Student: The target is lysozyme from Enterobacteriaceae: MPHISSRFSSACIAFIKQWQGLSLEKYRDRQGNWVIGYGHMLTPDETLTFITPDQAEAFLLDDLNSCDMLLQNCLPELNDRFQRETLIALMFSIGHQRFYH

The starting minibinder is: SEEEEEEEQLKMHIDVLIDVLLKIASDNEKYKKKLKKIKKNLKKDKNKEEILEDLEKVVEKSKLPNKEIIELIIEIAMELVEKMEQ

Co-folded model of the target and the binder:
């Protein structure tokens, strides 16, 4: 995944992990949504209760790719990596993932 | 302190959000003037909830394409400010 992986610095990933924290067991957030891993919101069809650290990592990368694709679609003129990563960090705030993937 | 670090980080996020809006409003001097005023107020440590309310109003009235994602980001930032005030 060259174009998307080239847009996520290791510093950005580490920062989001620190903000989100890690849960290998699903939990309910303040809004009543099921969440697991690094802030990954489970859909109603997902029956996962526990995941491995590798699965948490995979969910994080999928969610980052979805946020980046949404920004590319909505804000194509925004090319500055720091600005994009800052917006993604806001999009990952705990309790609200209102952006459709 | 942990609270001071969170406040400075939120201020930085709002500052970057204003800079992004200034970039995408590049041809609209009326919106740029309003955004620059809001950025100045943020630098003066004006209340963050008021800053975000002002941003929301500017974006809502704008003709910016795809403003809905920016409106959602502002709403999340407002919720973070409310959480920190408790």
């Amino acid at each position: 995944m060259p174009h998307i992986s080239s847009r996520f610095s290791s510093a950005c990933i580490a920062f989001i992990k620190q903000w989100q924290g890690l849960s290998l067991e699903k939990y309910r957030d303040r809004q009543g949504n099921w969440v697991i891993g690094y802030g990954h919101m489970l859909t109603p069809d997902e029956t996962l209760t526990f995941i491995t650290p590798d699965q948490a990592e995979a969910f994080l990368l999928d969610d980052l790719n979805s946020c980046d694709m949404l920004l590319q679609n909505c804000l194509p003129e925004l090319n500055d990596r720091f600005q994009r990563e800052t917006l993604i960090a806001l999009m990952f705030s705990i309790g609200h993932q209102r952006f459709y993937h | 302190s942990e609270e001071e670090e969170e406040e400075e980080q939120l201020k930085m996020h709002i500052d970057v959000l204003i800079d992004v809006l200034l970039k995408i409003a590049s041809d609209n001097e009326k919106y740029k003037k309003k955004l620059k005023k809001i950025k100045k107020n943020l630098k003066k440590d004006k209340n963050k909830e008021e800053i975000l309310e002002d941003l929301e109003k500017v974006v809502e009235k704008s003709k910016l394409p795809n403003k809905e994602i920016i409106e959602l980001i502002i709403e999340i930032a407002m919720e973070l400010v409310e959480k920190m005030e408790q």

Tutor: All the structures and binding outcomes we discuss come from computation rather than measurement.

Student: What happens with lysine 23 to glutamate and isoleucine 69 to valine?

Tutor: Predicted binding is much weaker than for the starting design, our reference. There, binder Lys23 in helix 1 hydrogen-bonds to target Gln83, while Ile69 in helix 4 rests against target Leu70, Cys74 and Phe99. Reversing the charge or shortening the hydrophobic side chain could hurt, but the variant has no reliable bound model.

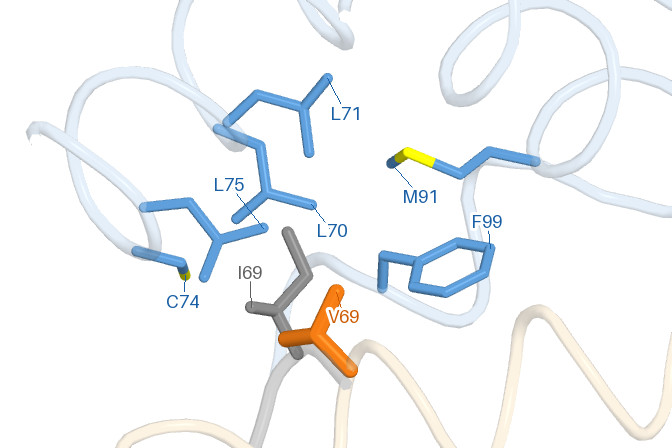
Isoleucine 69 to valine, with the old side chain gray, the new one orange, and target residues including Leu70, Cys74 and Phe99 blue. The close-ups each come from a single predicted structure, whose polar contacts are dashed; the discussion ignores those that don't recur across predictions.

Student: And isoleucine 69 to valine with isoleucine 73 to tryptophan and glutamate 75 to aspartate?

Tutor: That ranks lower. The reference's Ile73 nestles among target Leu87, Leu90, Met91 and Phe99, and its Glu75 forms a salt bridge with target Arg98. Tryptophan may crowd that patch and aspartate has less reach, though the variant's placement is uncertain.

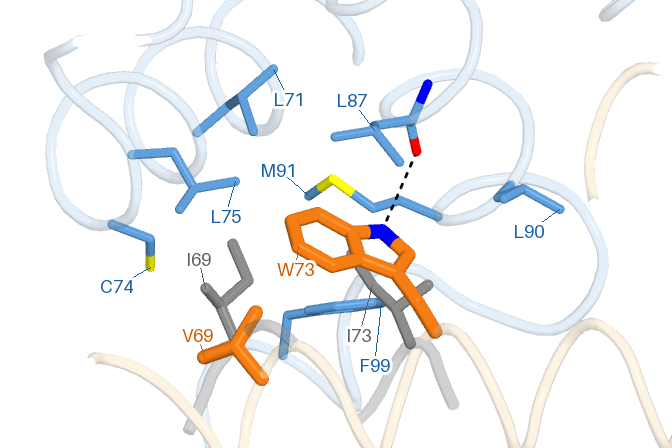
Isoleucine 73 to tryptophan and isoleucine 69 to valine, near target Leu87, Met91 and Phe99.

Student: What about valine 16 to isoleucine, valine 20 to isoleucine and leucine 72 to glutamate?

Tutor: This is expected to be a much weaker binder. Binder Val16 normally meets target Phe82, Gln83 and Thr86; Val20 meets target Leu78, Gln83 and Leu87; and Leu72 meets target Arg98 and Phe99. The new contacts are unresolved, but extra bulk or a charge beside the aromatic ring might interfere.

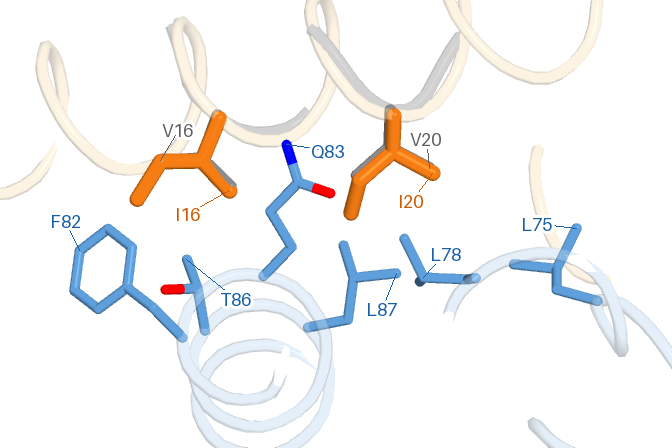
Valines 16 and 20 to isoleucine, overlaid on the reference pose beside target Leu78, Phe82 and Gln83.

Student: Aspartate 19 to leucine and glutamate 79 to glutamine?

Tutor: The pair ranks far lower. In the reference, Asp19 only grazes target Gln83, whereas Glu79 pairs with target Arg98. Neutral glutamine cannot form that salt bridge, but without a trustworthy bound structure the cause stays open.

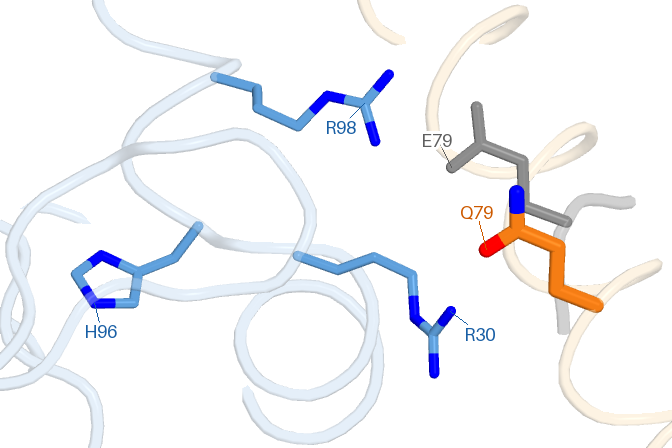
Glutamate 79 to glutamine, with target Arg30, His96 and Arg98.

Student: How do isoleucine 24 to alanine and leucine 80 to lysine fare?

Tutor: Modelled binding is weaker. Binder Ile24 lies against target Leu75 and Glu77, and binder Leu80 against target Ser93. Alanine offers less surface and lysine is costly to bury, both plausible penalties, although how this variant sits is unclear.

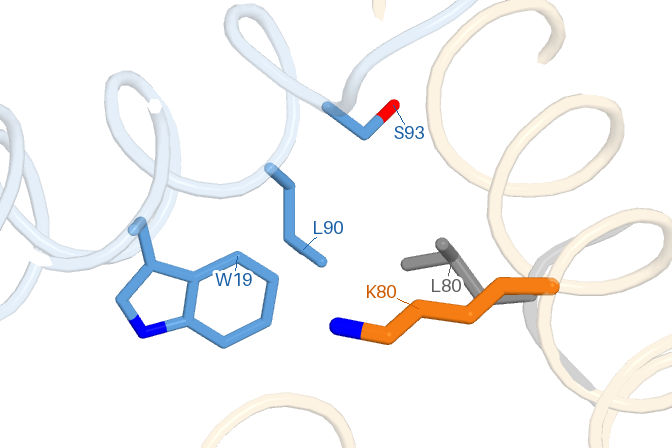
Leucine 80 to lysine, overlaid on the reference pose near target Trp19, Leu90 and Ser93.

Student: Leucine 17 to glutamate, isoleucine 24 to aspartate and isoleucine 70 to threonine?

Tutor: Together they rank far lower. The reference's Leu17 and Ile70 just brush target Leu87 and Leu75, respectively, and its Ile24 also meets Leu75. No dependable complex emerges, but polar replacements probably suit these leucines poorly and might disturb the binder's own fold.

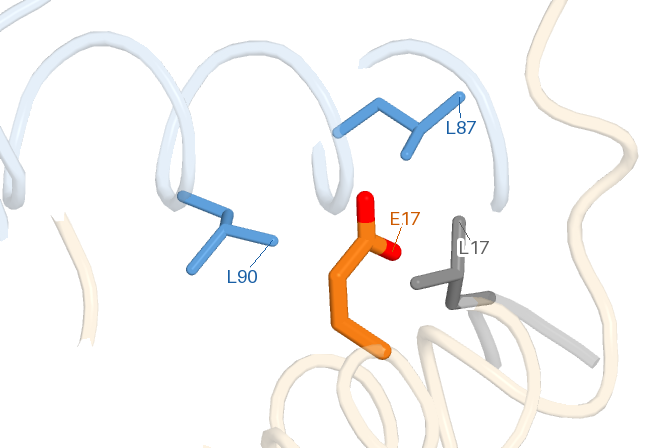
Leucine 17 to glutamate, beside target Leu87 and Leu90.

Student: What of isoleucine 24 to valine with leucine 72 to asparagine?

Tutor: It is expected to be a weaker binder. Valine shortens the side chain facing target Leu75, and asparagine puts a polar amide where leucine meets target Arg98 and Phe99. Lost hydrophobic contact is possible, but the new arrangement is too uncertain to tell.

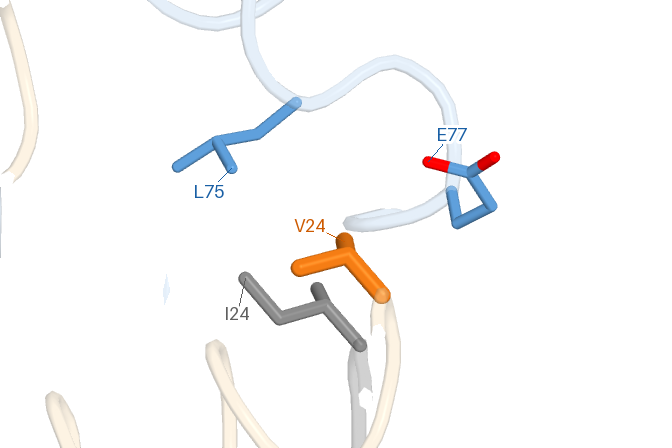
Isoleucine 24 to valine, beside target Leu75 and Glu77.

Student: Valine 20 to tryptophan and leucine 80 to methionine?

Tutor: Predicted binding is far weaker. Compact binder Val20 fits among target Leu78, Gln83 and Leu87, where an indole ring may lack room. Methionine brings a more flexible chain near target Ser93. Neither can be placed reliably or blamed alone.

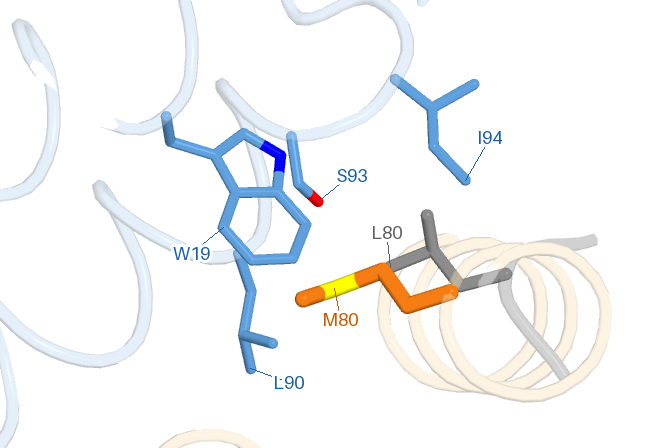
Leucine 80 to methionine, with target Trp19, Leu90, Ser93 and Ile94.

Student: And methionine 12 to tyrosine, isoleucine 24 to valine and leucine 72 to tyrosine?

Tutor: This variant ranks lower. The reference's Met12 touches target Phe82, and its Leu72 touches target Phe99. Rigid tyrosines may fit these aromatic neighbors less well, while valine again trims position 24. With the bound geometry unsettled, that remains conjecture.

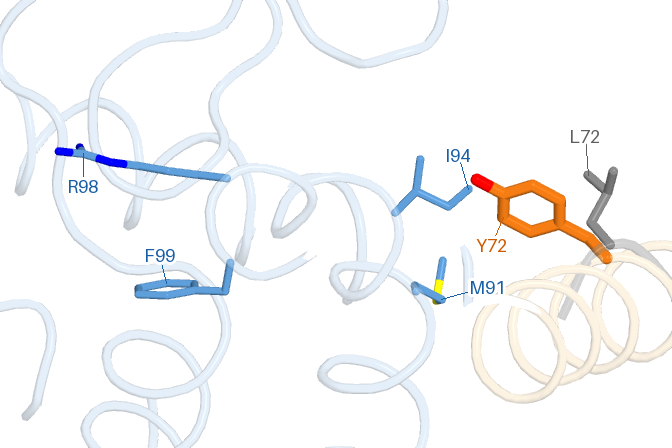
Leucine 72 to tyrosine, near target Met91, Ile94, Arg98 and Phe99.

Student: Histidine 13 to tyrosine and valine 16 to leucine?

Tutor: Computed binding is much weaker. Binder His13 lies against target Phe15, Thr86 and Leu90, and Val16, a helical turn away, shares the Thr86 contact. Enlarging both could push helix 1 off the target, though no convincing model shows where they go.

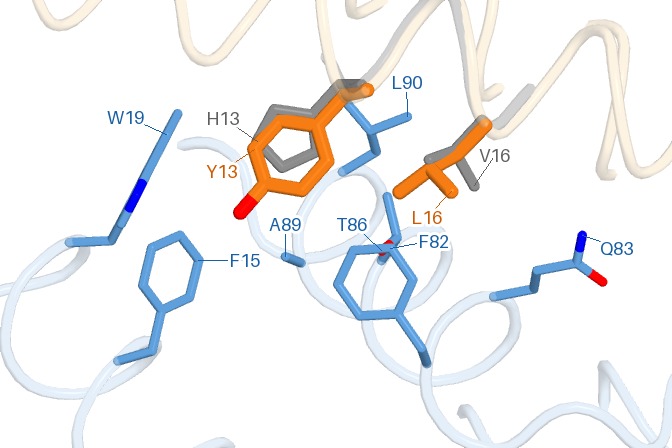
Histidine 13 to tyrosine and valine 16 to leucine, overlaid on the reference pose near target Phe15, Phe82 and Thr86.

Student: What about isoleucine 76 to alanine and lysine 83 to arginine?

Tutor: This ranks far higher and becomes the reference. Binder Ile76 touches target Phe99, whereas Ala76 meets target Ile94 and makes a backbone hydrogen bond with target Ser93. Binder Lys83 has no lasting contact, but Arg83 lies against target Trp19. Binder Glu75 also gains contact with Ile94.

The smaller alanine may let helix 4 settle closer, and arginine's flat, charged group generally suits aromatic rings. Because they arrive together, their contributions cannot be separated.

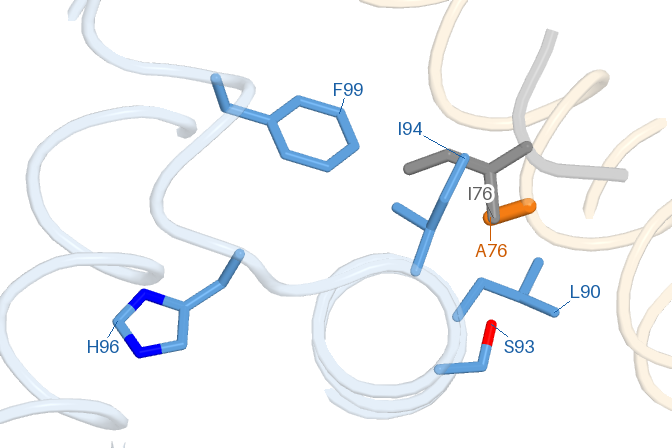
Isoleucine 76 to alanine, near target Ser93, Ile94 and Phe99.

Student: Isoleucine 69 to phenylalanine, leucine 72 to glycine and alanine 76 to glycine?

Tutor: Predicted binding is stronger, so all three carry forward. Binder Ile69 reaches target Cys74 and Phe99; Phe69 keeps both and adds Leu70, Leu71, Leu75 and Met91, apparently filling a hydrophobic pocket. The glycines only skim the target, giving up Leu72's contact with Phe99 and Ala76's hydrogen bond.

Elsewhere, binder Leu17 gains target Leu90, binder Glu79 gains target Ser93, and Arg83 hydrogen-bonds to target Trp19's backbone. Glycine usually destabilizes helices, but here it may make room for a closer fit.

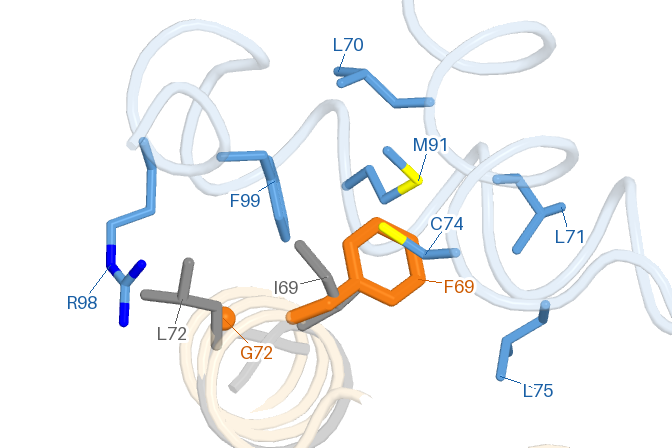
Isoleucine 69 to phenylalanine and leucine 72 to glycine, with target Leu71, Cys74, Met91 and Phe99.

Student: Glutamate 6 to glutamine and isoleucine 24 to glutamine?

Tutor: The ranking is about the same, and the reference stays. Binder position 6 loses contact with target Trp19, position 24 shifts from target Glu77 to Leu75, and binder Ile70 also picks up Leu75. These changes may offset one another or simply matter little.

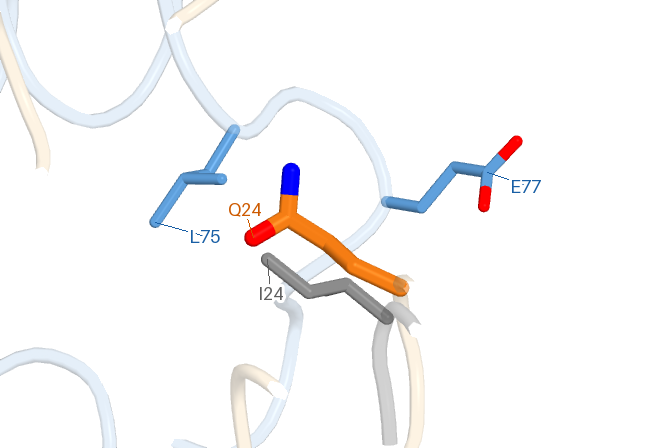
Isoleucine 24 to glutamine, beside target Leu75 and Glu77.

Student: How about glutamine 9 to tyrosine with valine 20 to tryptophan?

Tutor: That is expected to be a much weaker binder. Binder Tyr9 keeps target Phe15, adds Trp19 and hydrogen-bonds to Ser93. However, binder Trp20 trades target Gln83 and Leu87 for Leu75, retaining Leu78. Binder Leu17 loses target Leu90, and Glu79 leaves target Ser93 to replace Glu75 in the Arg98 salt bridge.

Both Trp20 variants rank far lower, suggesting that its bulk shifts the interface, although neither isolates it.

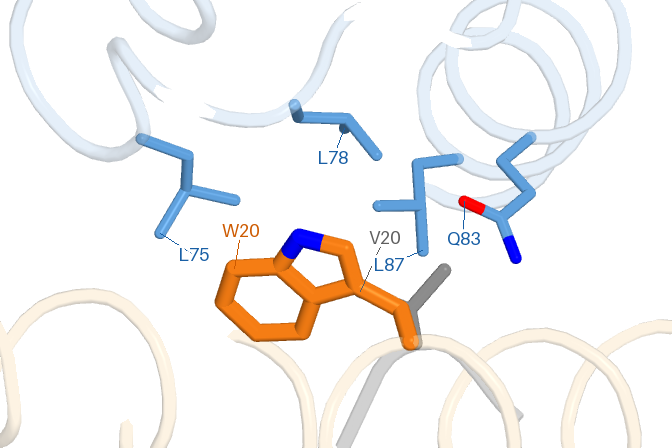
Valine 20 to tryptophan, among target Leu75, Leu78, Gln83 and Leu87.

Student: Lysine 23 to arginine and arginine 83 to methionine?

Tutor: Predicted binding is essentially unchanged, and neither substitution is kept. Binder Arg23 preserves lysine's hydrogen bond to target Gln83. Binder Met83 loses the hydrogen bond to target Trp19 but rests against that residue, so nonpolar contact may compensate.

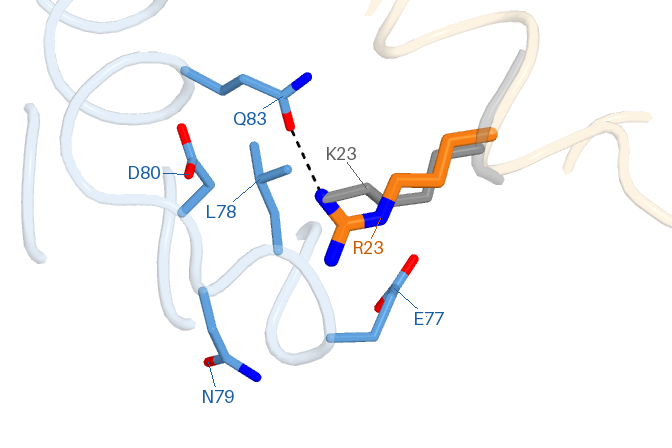
Lysine 23 to arginine, near target Glu77, Asp80 and Gln83.

Student: Leucine 10 to valine, isoleucine 38 to alanine and methionine 84 to valine?

Tutor: This variant ranks higher and is the new reference. Binder Leu10 has no persistent contact, while Val10 grazes target Trp19. Val84 touches Trp19 as methionine does, and position 38, in helix 2, makes no steady contact either way. Binder Leu80 gains target Leu90, hinting at a subtle adjustment, but the contacts do not clearly explain the improvement.

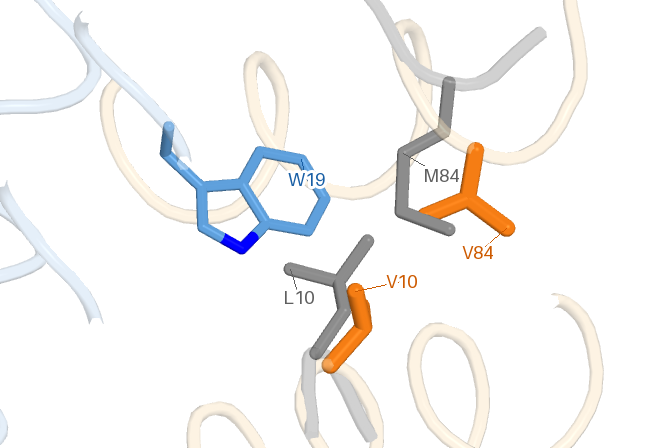
Methionine 84 to valine and leucine 10 to valine, beside target Trp19.

Student: Phenylalanine 69 to tyrosine and leucine 80 to valine?

Tutor: Modelled binding is weaker, so the reference stands. Binder Tyr69 retains only target Cys74 and Phe99, perhaps because its hydroxyl is unwelcome in the nonpolar pocket. Binder Val80 keeps target Trp19 but loses Phe15, Leu90 and Ser93, consistent with its shorter reach. Binder Leu17 loses Leu90 too.

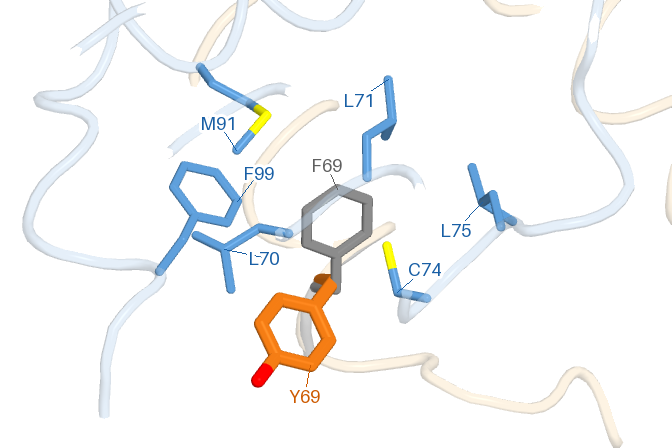
Phenylalanine 69 to tyrosine, with target Leu70, Leu71, Cys74, Leu75, Met91 and Phe99.

Student: Which design ranks highest overall?

Tutor: The current reference, which ranks far higher than the start and has a confidently predicted interface. It carries Val10, Ala38, Phe69, Gly72, Gly76, Arg83 and Val84: SEEEEEEEQVKMHIDVLIDVLLKIASDNEKYKKKLKKAKKNLKKDKNKEEILEDLEKVVEKSKLPNKEFIEGIIEGAMELVERVEQ

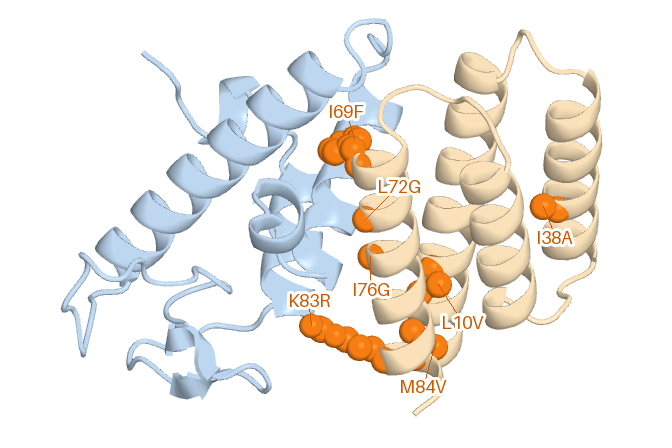
The final complex, with the target pale blue, the binder pale orange and side chains differing from the start as orange spheres.

Student: What does this target want from a binder?

Tutor: The predictions favor a closely fitted, largely hydrophobic face on helices 1 and 4. On binder helix 4, that means phenylalanine at 69 in the pocket around target Met91 and Phe99, isoleucine at 73, small residues at 72 and 76, and leucine at 80. A long side chain at 83, arginine or methionine, joins position 84 against target Trp19.

On helix 1, they favor keeping His13 and Leu17 against target Leu90, with compact valines at 16 and 20. Polar contacts complete the fit: lysine or arginine at 23 to target Gln83, loop Asn66 to target Cys74's backbone, and Glu75 to target Arg98.

Because every variant combines substitutions, these preferences are inferences. They argue against extra bulk at 13, 16, 20 and 73, valine or tyrosine at 69, charge at 17 or 80, and shortening Leu80.